A nanobody against LSm5, mutation by mutation

The target is U6 snRNA-associated Sm-like protein LSm5, a subunit of the ring-shaped LSm complexes that bind RNA. The site is mostly a surface of beta strands, with hydrophobic side chains lying among polar ones. The binder is a 122-residue nanobody.

Target sequence: MNMAATPATNQSQLLPLELVDKCIGSRIHIVMKTDKEIVGTLLGFDDFVNMVLEDVTEFEITPEGRRITKLDQILLNGNNITMLIPGGEGPEV

Starting nanobody: DVQLVESGGGLVQPGGSLRLSCAASGFISSNSAMGWFRQAPGKEREFIGAIWLSNGTPFYAVSEKGRFTISRDNSKNTLYLQMNSLRPEDTAVYYCAAFVLKRDSGDKHRYWGQGTLVTVSS

Computed backbone of the complex, before any changes:
Amino acid sequence: MNMAATPATNQSQLLPLELVDKCIGSRIHIVMKTDKEIVGTLLGFDDFVNMVLEDVTEFEITPEGRRITKLDQILLNGNNITMLIPGGEGPEV
Amino acid sequence: DVQLVESGGGLVQPGGSLRLSCAASGFISSNSAMGWFRQAPGKEREFIGAIWLSNGTPFYAVSEKGRFTISRDNSKNTLYLQMNSLRPEDTAVYYCAAFVLKRDSGDKHRYWGQGTLVTVSS
Repeated sequence: MNMAATPATNQSQLLPLELVDKCIGSRIHIVMKTDKEIVGTLLGFDDFVNMVLEDVTEFEITPEGRRITKLDQILLNGNNITMLIPGGEGPEV
Repeated sequence: DVQLVESGGGLVQPGGSLRLSCAASGFISSNSAMGWFRQAPGKEREFIGAIWLSNGTPFYAVSEKGRFTISRDNSKNTLYLQMNSLRPEDTAVYYCAAFVLKRDSGDKHRYWGQGTLVTVSS
């Protein structure tokens, strides 16, 4: 995945809160500790990177294939996030 | 189960101010957020802003900063939207929402009020 527009910290799989703040109002791709990935528009986040998202597509990757769920708005727990990717359309778009 | 009831809508002249209230009943954990949306006639619903219940920190849609302020009464289960310098384009039904952390796909994670109408007209 090309993250050339982000600072040099992309290999740590952690984003400074300043970089997350710049994603407000934009599409963001979230990789969870579970077998789920989330794409949505970031409405806001707190110091623990809990996030309110809208226009959400949830991808669940199973041995049998991919499940896709559409959600209007959700609140994600920051503790379950492994990686944040500014932009993007999720896996196998 | 959570219920949200908005109030304070009405008719106001351009340049005026209005404060909306959202009374919540039922349990909403401190790990939640509450916020405001609006829907003008013929337009899609639009996020205005929200507040984190854990620390009272508000966050706003990029387009709405500066005129609208979200606050919460810590002793009451009530959310406020202070709207200043109102314009005809702010005419909409305003909705309160509550967002709770999603633990699995079966959990109810979002609650809406029925809305309160704000009309900005001379």

Every structure and outcome here is computed, with effects judged by comparing predicted interfaces and nothing measured. Numbering runs sequentially along each chain, without an antibody scheme, and residues belong to the binder unless marked as the target's. Each candidate is built on and compared with the current lead, which is initially the starting nanobody.

1. What does L101->F do to binding? L101, in CDR3, rests against target L75 and N77. Result: It greatly weakens predicted binding. The candidate has no reliable pose, so contacts cannot explain the loss.

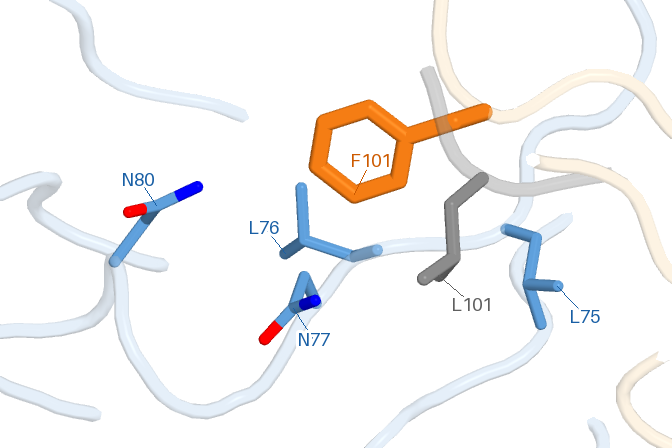
L101->F beside target L75, L76, N77 and N80, with the old side chain gray, the new one orange and target residues blue. Throughout, dashed lines are the polar contacts of just the one model drawn; the text follows the consensus of the predictions, so the two can differ.

2. Do L101->R and H109->K bring stronger predicted binding than the current lead's? In CDR3, L101 meets target L75 and N77, while H109 touches target I74 and hydrogen-bonds to the backbone of target Q73. Result: No, predicted binding weakens. The pose is uncertain, but two long, positive side chains may suit this uncharged stretch poorly.

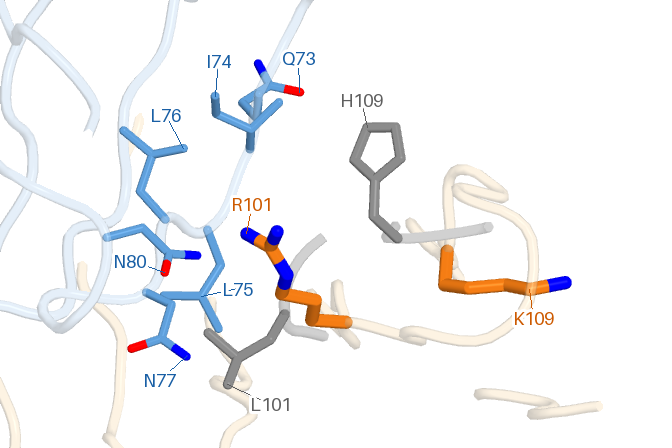
L101->R and H109->K, overlaid on the earlier pose near target Q73 through N77.

3. What happens to binding with N31->L and R103->Y? N31, in CDR1, only grazes target L75, and R103, in CDR3, has no stable contact. Result: Binding is predicted to improve, and this becomes the current lead. Y103 lies against target M32, K36, I38 and L76 and hydrogen-bonds to target E58. Elsewhere, L101 gains target N50, framework W112 reaches target Q73, and D104 hydrogen-bonds to target N77. L31 has no lasting contact, so tyrosine seems the likelier contributor, though neither mutation is tested alone.

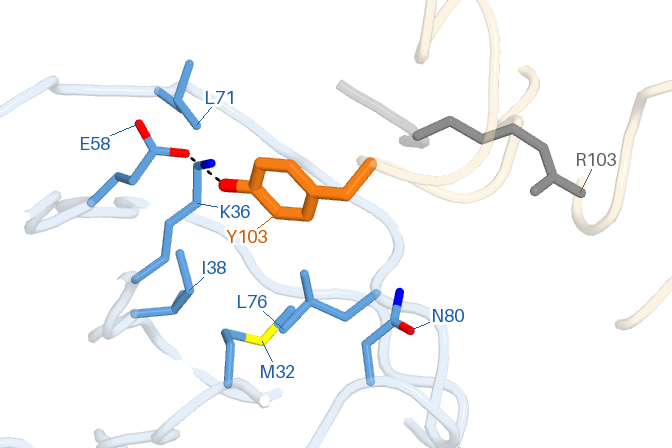
R103->Y among target M32, K36, I38, E58 and L76.

4. Does F99->L disrupt association with the target? F99, in CDR3, covers target V52, Q73 and L75. Result: Yes, modelled association is badly disrupted. No dependable pose emerges. Leucine is still hydrophobic, but may lack the breadth to span this patch.

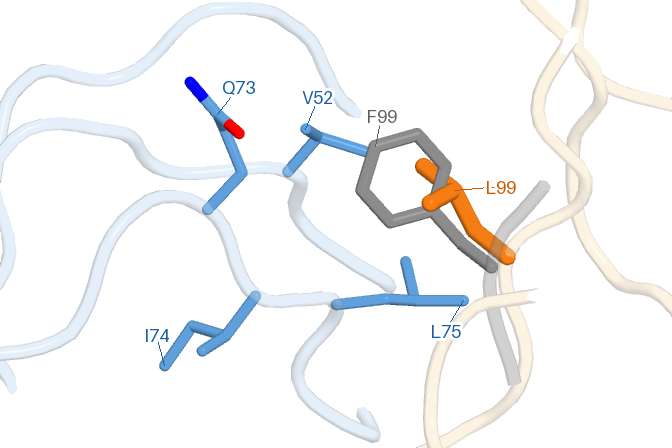
F99->L beside target V52, Q73, I74 and L75.

5. Is F59->V with R110->Q a neutral change? F59, in CDR2, sits on target L43, G44 and V52. R110, in CDR3, leans on target Q73 and hydrogen-bonds to its backbone. Result: No, it is predicted to be highly detrimental. The binder cannot be placed reliably. Valine may fall short of the surface the ring covers, but either mutation could be responsible.

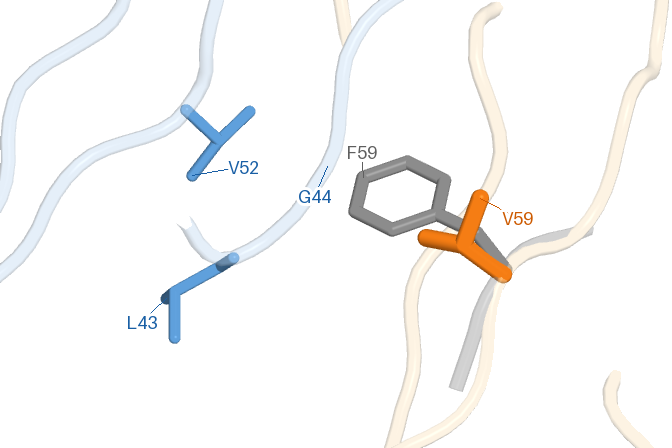
F59->V, overlaid on the earlier pose near target L43, G44 and V52.

6. With F99->V and R110->A, is modelled binding tightened or loosened? Both original residues contact target Q73, and F99 also meets target V52 and L75. Result: Greatly loosened, by the look of the prediction. The pose is unresolved, and shortening both side chains plausibly removes too much packing around target Q73.

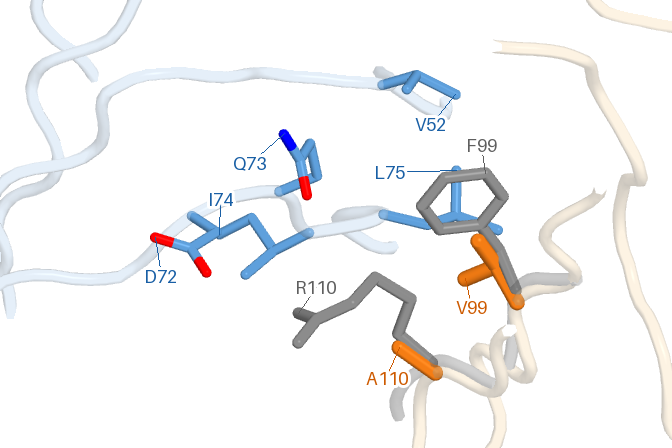
F99->V and R110->A, overlaid on the earlier pose near target V52, Q73 and L75.

7. What do F59->S and Y103->T do to binding? F59 covers the patch around target L43, and Y103 the one around target I38. Result: They sharply weaken predicted binding. There is no trustworthy pose, but small polar side chains probably cannot replace the packing of two rings.

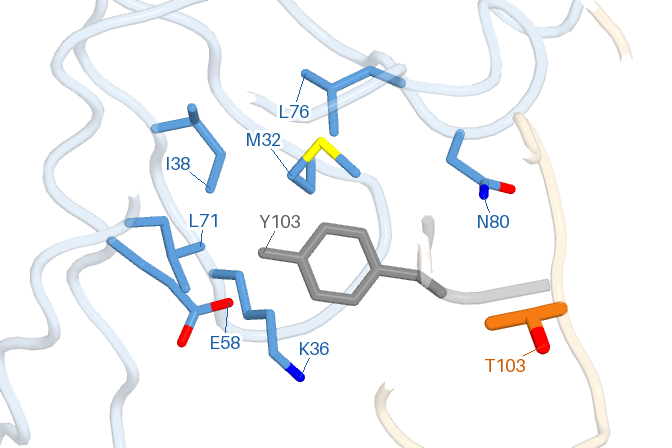
Y103->T, overlaid on the earlier pose near target M32, I38, E58 and L76.

8. Do F99->Y and Y103->V bring stronger predicted binding? F99 lies over target V52, Q73 and L75, while Y103 combines packing with a hydrogen bond to target E58. Result: No, computed binding is far weaker. With no clear pose, possible causes include a poorly accommodated hydroxyl at 99 and the missing ring and hydroxyl at 103.

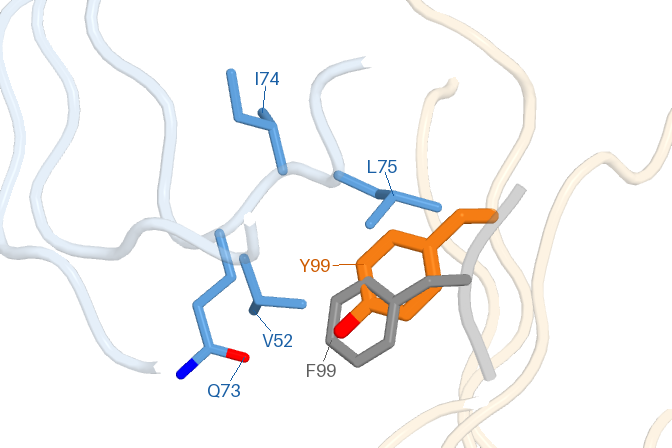
F99->Y beside target V52, Q73, I74 and L75.

9. What happens to binding when the binder carries H109->K? In the current lead, H109 rests on target I74. Result: Binding is expected to deteriorate severely. No settled pose appears. A compact ring may suit the target's isoleucine better than a flexible, charged chain does.

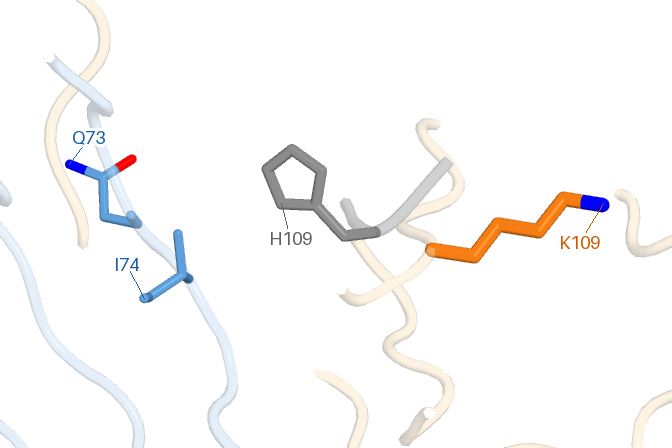
H109->K beside target Q73 and I74.

10. Do S32->D and F59->V disrupt association? S32, in CDR1, brushes target L75, and F59 covers target L43, G44 and V52. Result: Yes, predicted association is heavily disrupted. The placement is uncertain. Every candidate lacking F59 so far fares badly, but a new charge near the target's leucine could also hurt.

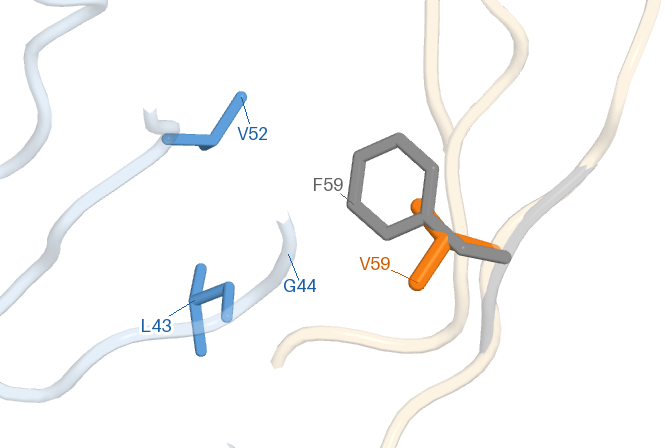
F59->V, superimposed on the earlier pose beside target L43, G44 and V52.

11. Is Y103->F neutral for binding? Y103 touches target M32, K36, I38 and L76 and hydrogen-bonds to target E58. Result: No, it is strongly detrimental in the prediction. No reliable pose remains. Only the hydroxyl is removed, which suggests that its bond to target E58 matters.

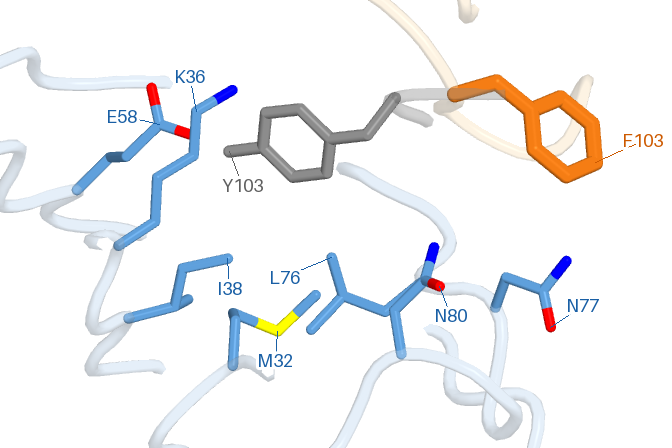
Y103->F among target M32, K36, I38, E58 and L76.

12. With F99->G, is computed binding tightened or loosened? F99 presses against target V52, Q73 and L75. Result: Much loosened, going by the model. The pose is doubtful, and glycine probably leaves a gap while making the base of CDR3 more flexible.

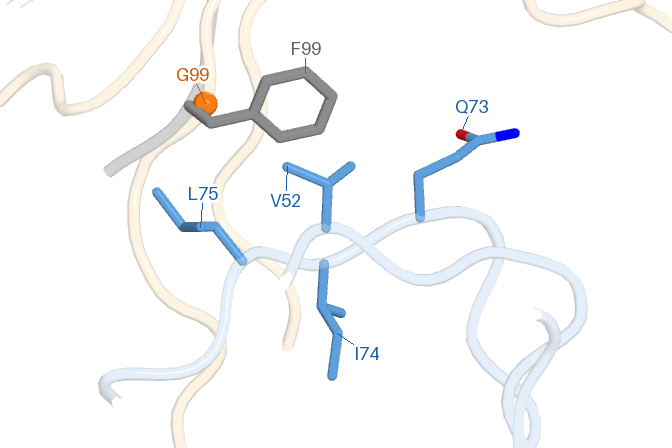
F99->G, overlaid on the earlier pose near target V52, Q73 and L75.

13. What do K102->V and D104->S do to binding? In CDR3, K102 makes a backbone-to-backbone hydrogen bond with target L75, and D104 touches and hydrogen-bonds to target N77. Result: They weaken predicted binding greatly. No convincing pose forms. Serine may be too short to reach target N77, or branched valine may shift the loop.

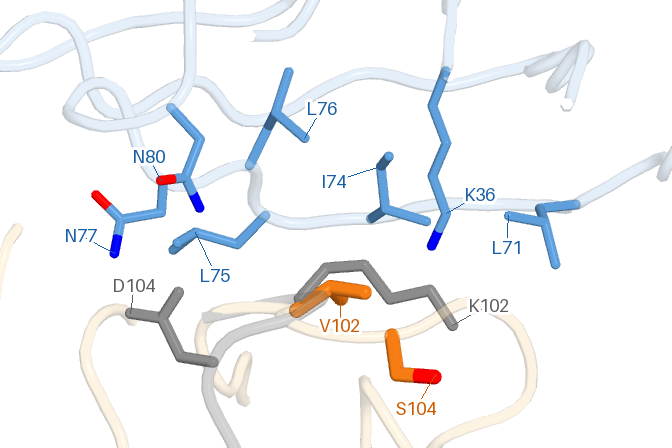
K102->V and D104->S near target I74, L75, N77 and N80.

14. Do W52->F and R110->N bring stronger modelled binding? W52, in CDR2, contacts target F45, D46, V52 and L75, while R110 lies against target Q73 and bonds to its backbone. Result: Yes, predicted binding is stronger, and both mutations join the current lead. F52 sits on target G44, F45, D46, N50 and V52, and N110 keeps the backbone hydrogen bond. The smaller ring may fit more closely, although the two effects cannot be separated.

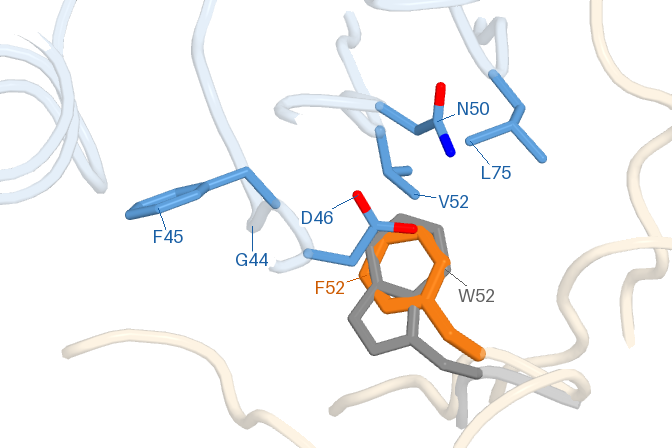
W52->F among target G44, F45, D46, N50, V52 and L75.

15. What happens to binding with F99->M? F99 still spans target V52, Q73 and L75. Result: Binding is predicted to deteriorate. M99 keeps only target V52, suggesting that a slender chain cannot cover what the flat ring does.

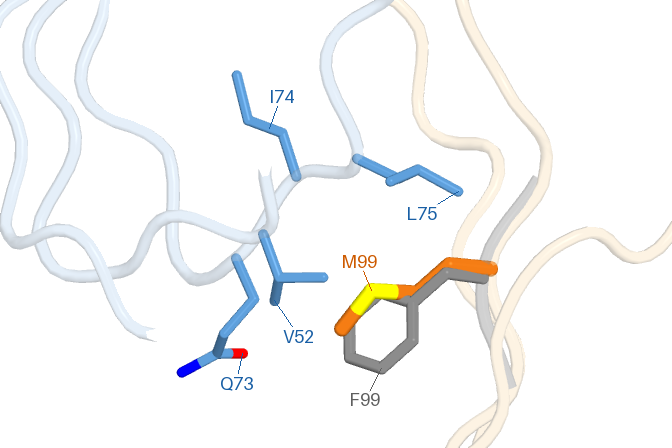
F99->M beside target V52, Q73, I74 and L75.

16. Does L101->K disrupt association? L101 now contacts target N50, L75 and N77. Result: Yes, computed association is severely disrupted. K101 only skims target L75 and N77, and K102 loses both its contact with target I74 and its backbone bond to target L75. New contacts from S32 to target L75 and from Y103 to target L71 and I74 do not compensate. A hydrophobic residue at 101 may help hold the loop against the strand.

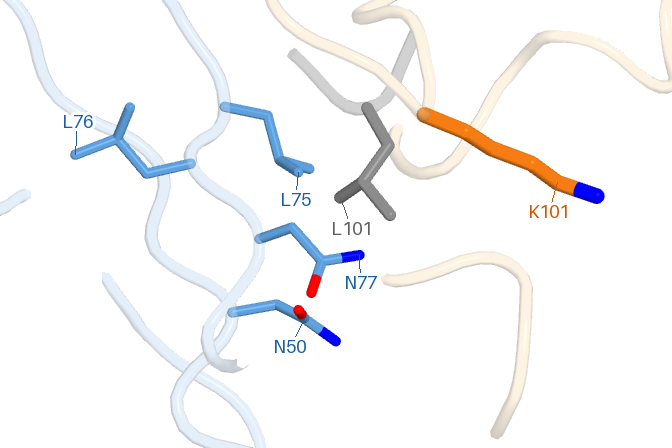
L101->K beside target N50, L75, L76 and N77.

17. Is F52->H with Y103->F a neutral change? F52 covers target G44, F45, D46, N50 and V52, while Y103, in this lead's model, merely brushes target N80. Result: No, it is predicted to be very detrimental. The pose is unreliable. Histidine may be too polar here, and Y103->F is already unfavorable alone in candidate 11, though this lead's contacts do not explain a need for the hydroxyl.

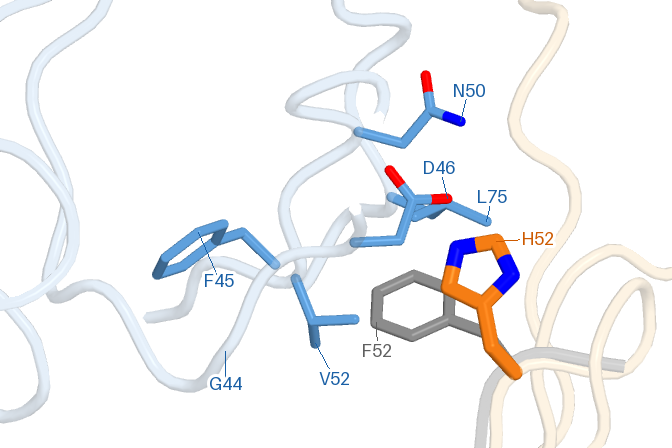
F52->H, overlaid on the earlier pose near target F45, D46, N50 and V52.

18. With L101->F on the current lead, is modelled binding tightened or loosened? L101 touches target N50, L75 and N77. Result: Greatly tightened, according to the prediction, and this becomes the current lead. F101 keeps those contacts and adds target L76. The same mutation fares badly in candidate 1, so the intervening changes presumably let the interface accommodate the ring.

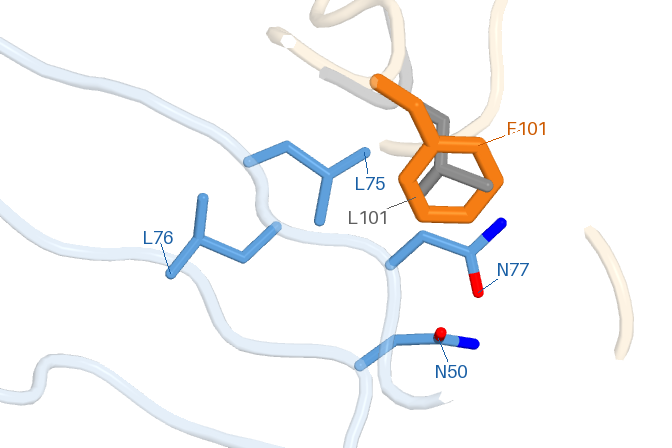
L101->F beside target N50, L75, L76 and N77.

19. What do F52->P and F101->L do to binding? F52 covers target G44 through D46, N50, V52 and L75, and F101 meets target N50 and L75 through N77. Result: They sharply weaken predicted binding. P52 hardly reaches target D46 and N50, and L101 lacks the contact with target N50. F59 loses target L43 and D104 loses target N77, while A33, F37 and N55 pick up target L75, L43 and F48, respectively. Removing both rings appears to shift the binder into a poorer fit.

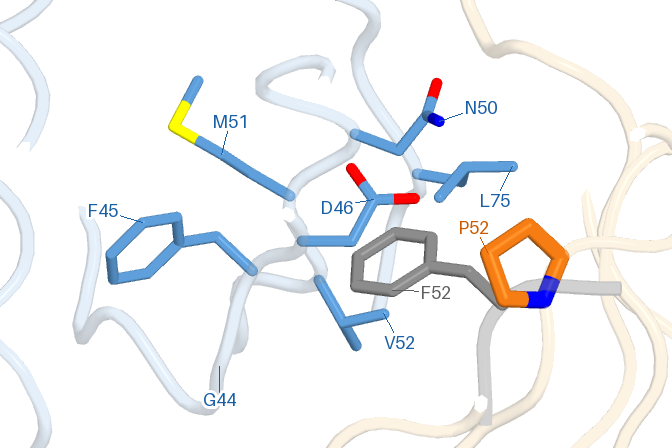
F52->P among target G44, F45, D46, N50, V52 and L75.

The best design overall is candidate 18, predicted to bind far better than the start and with a confidently modelled interface. It carries N31->L, W52->F, L101->F, R103->Y and R110->N.

Final nanobody: DVQLVESGGGLVQPGGSLRLSCAASGFISSLSAMGWFRQAPGKEREFIGAIFLSNGTPFYAVSEKGRFTISRDNSKNTLYLQMNSLRPEDTAVYYCAAFVFKYDSGDKHNYWGQGTLVTVSS

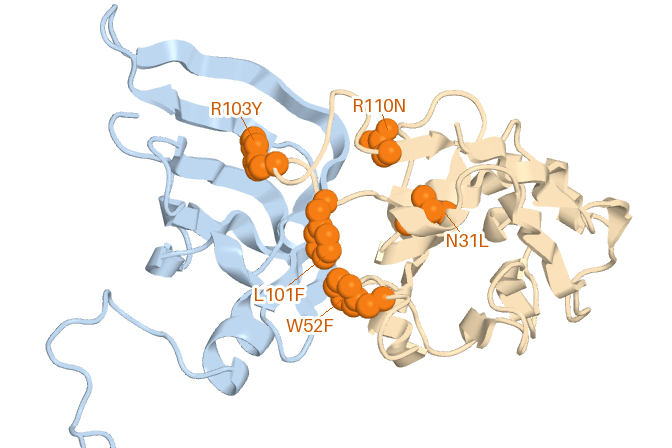
The final complex, with the target pale blue, the binder pale orange and side chains that differ from the start as orange spheres.

The predictions favor aromatic packing around target V52 and L75. Phenylalanine at 99 beats every replacement tried, and the best design surrounds the same patch with F52, F59 and F101. The evidence at 52 and 59 comes only from paired mutations, and F101 helps only in the later background. Framework residues F37, F47, V62 and W112 extend the contact over target Q73, L43 and I24.

Around that core, the favored design places hydrogen bonds along CDR3. Tyrosine at 103 both packs and bonds to target E58, the backbone of 102 pairs with target L75, and D104 reaches target N77 and N80. H109 and N110 bond to the backbone of target Q73. The predictions disfavor trading the core rings for small or polar side chains, putting a positive charge at 101 or lysine at 109, and removing the hydroxyl at 103.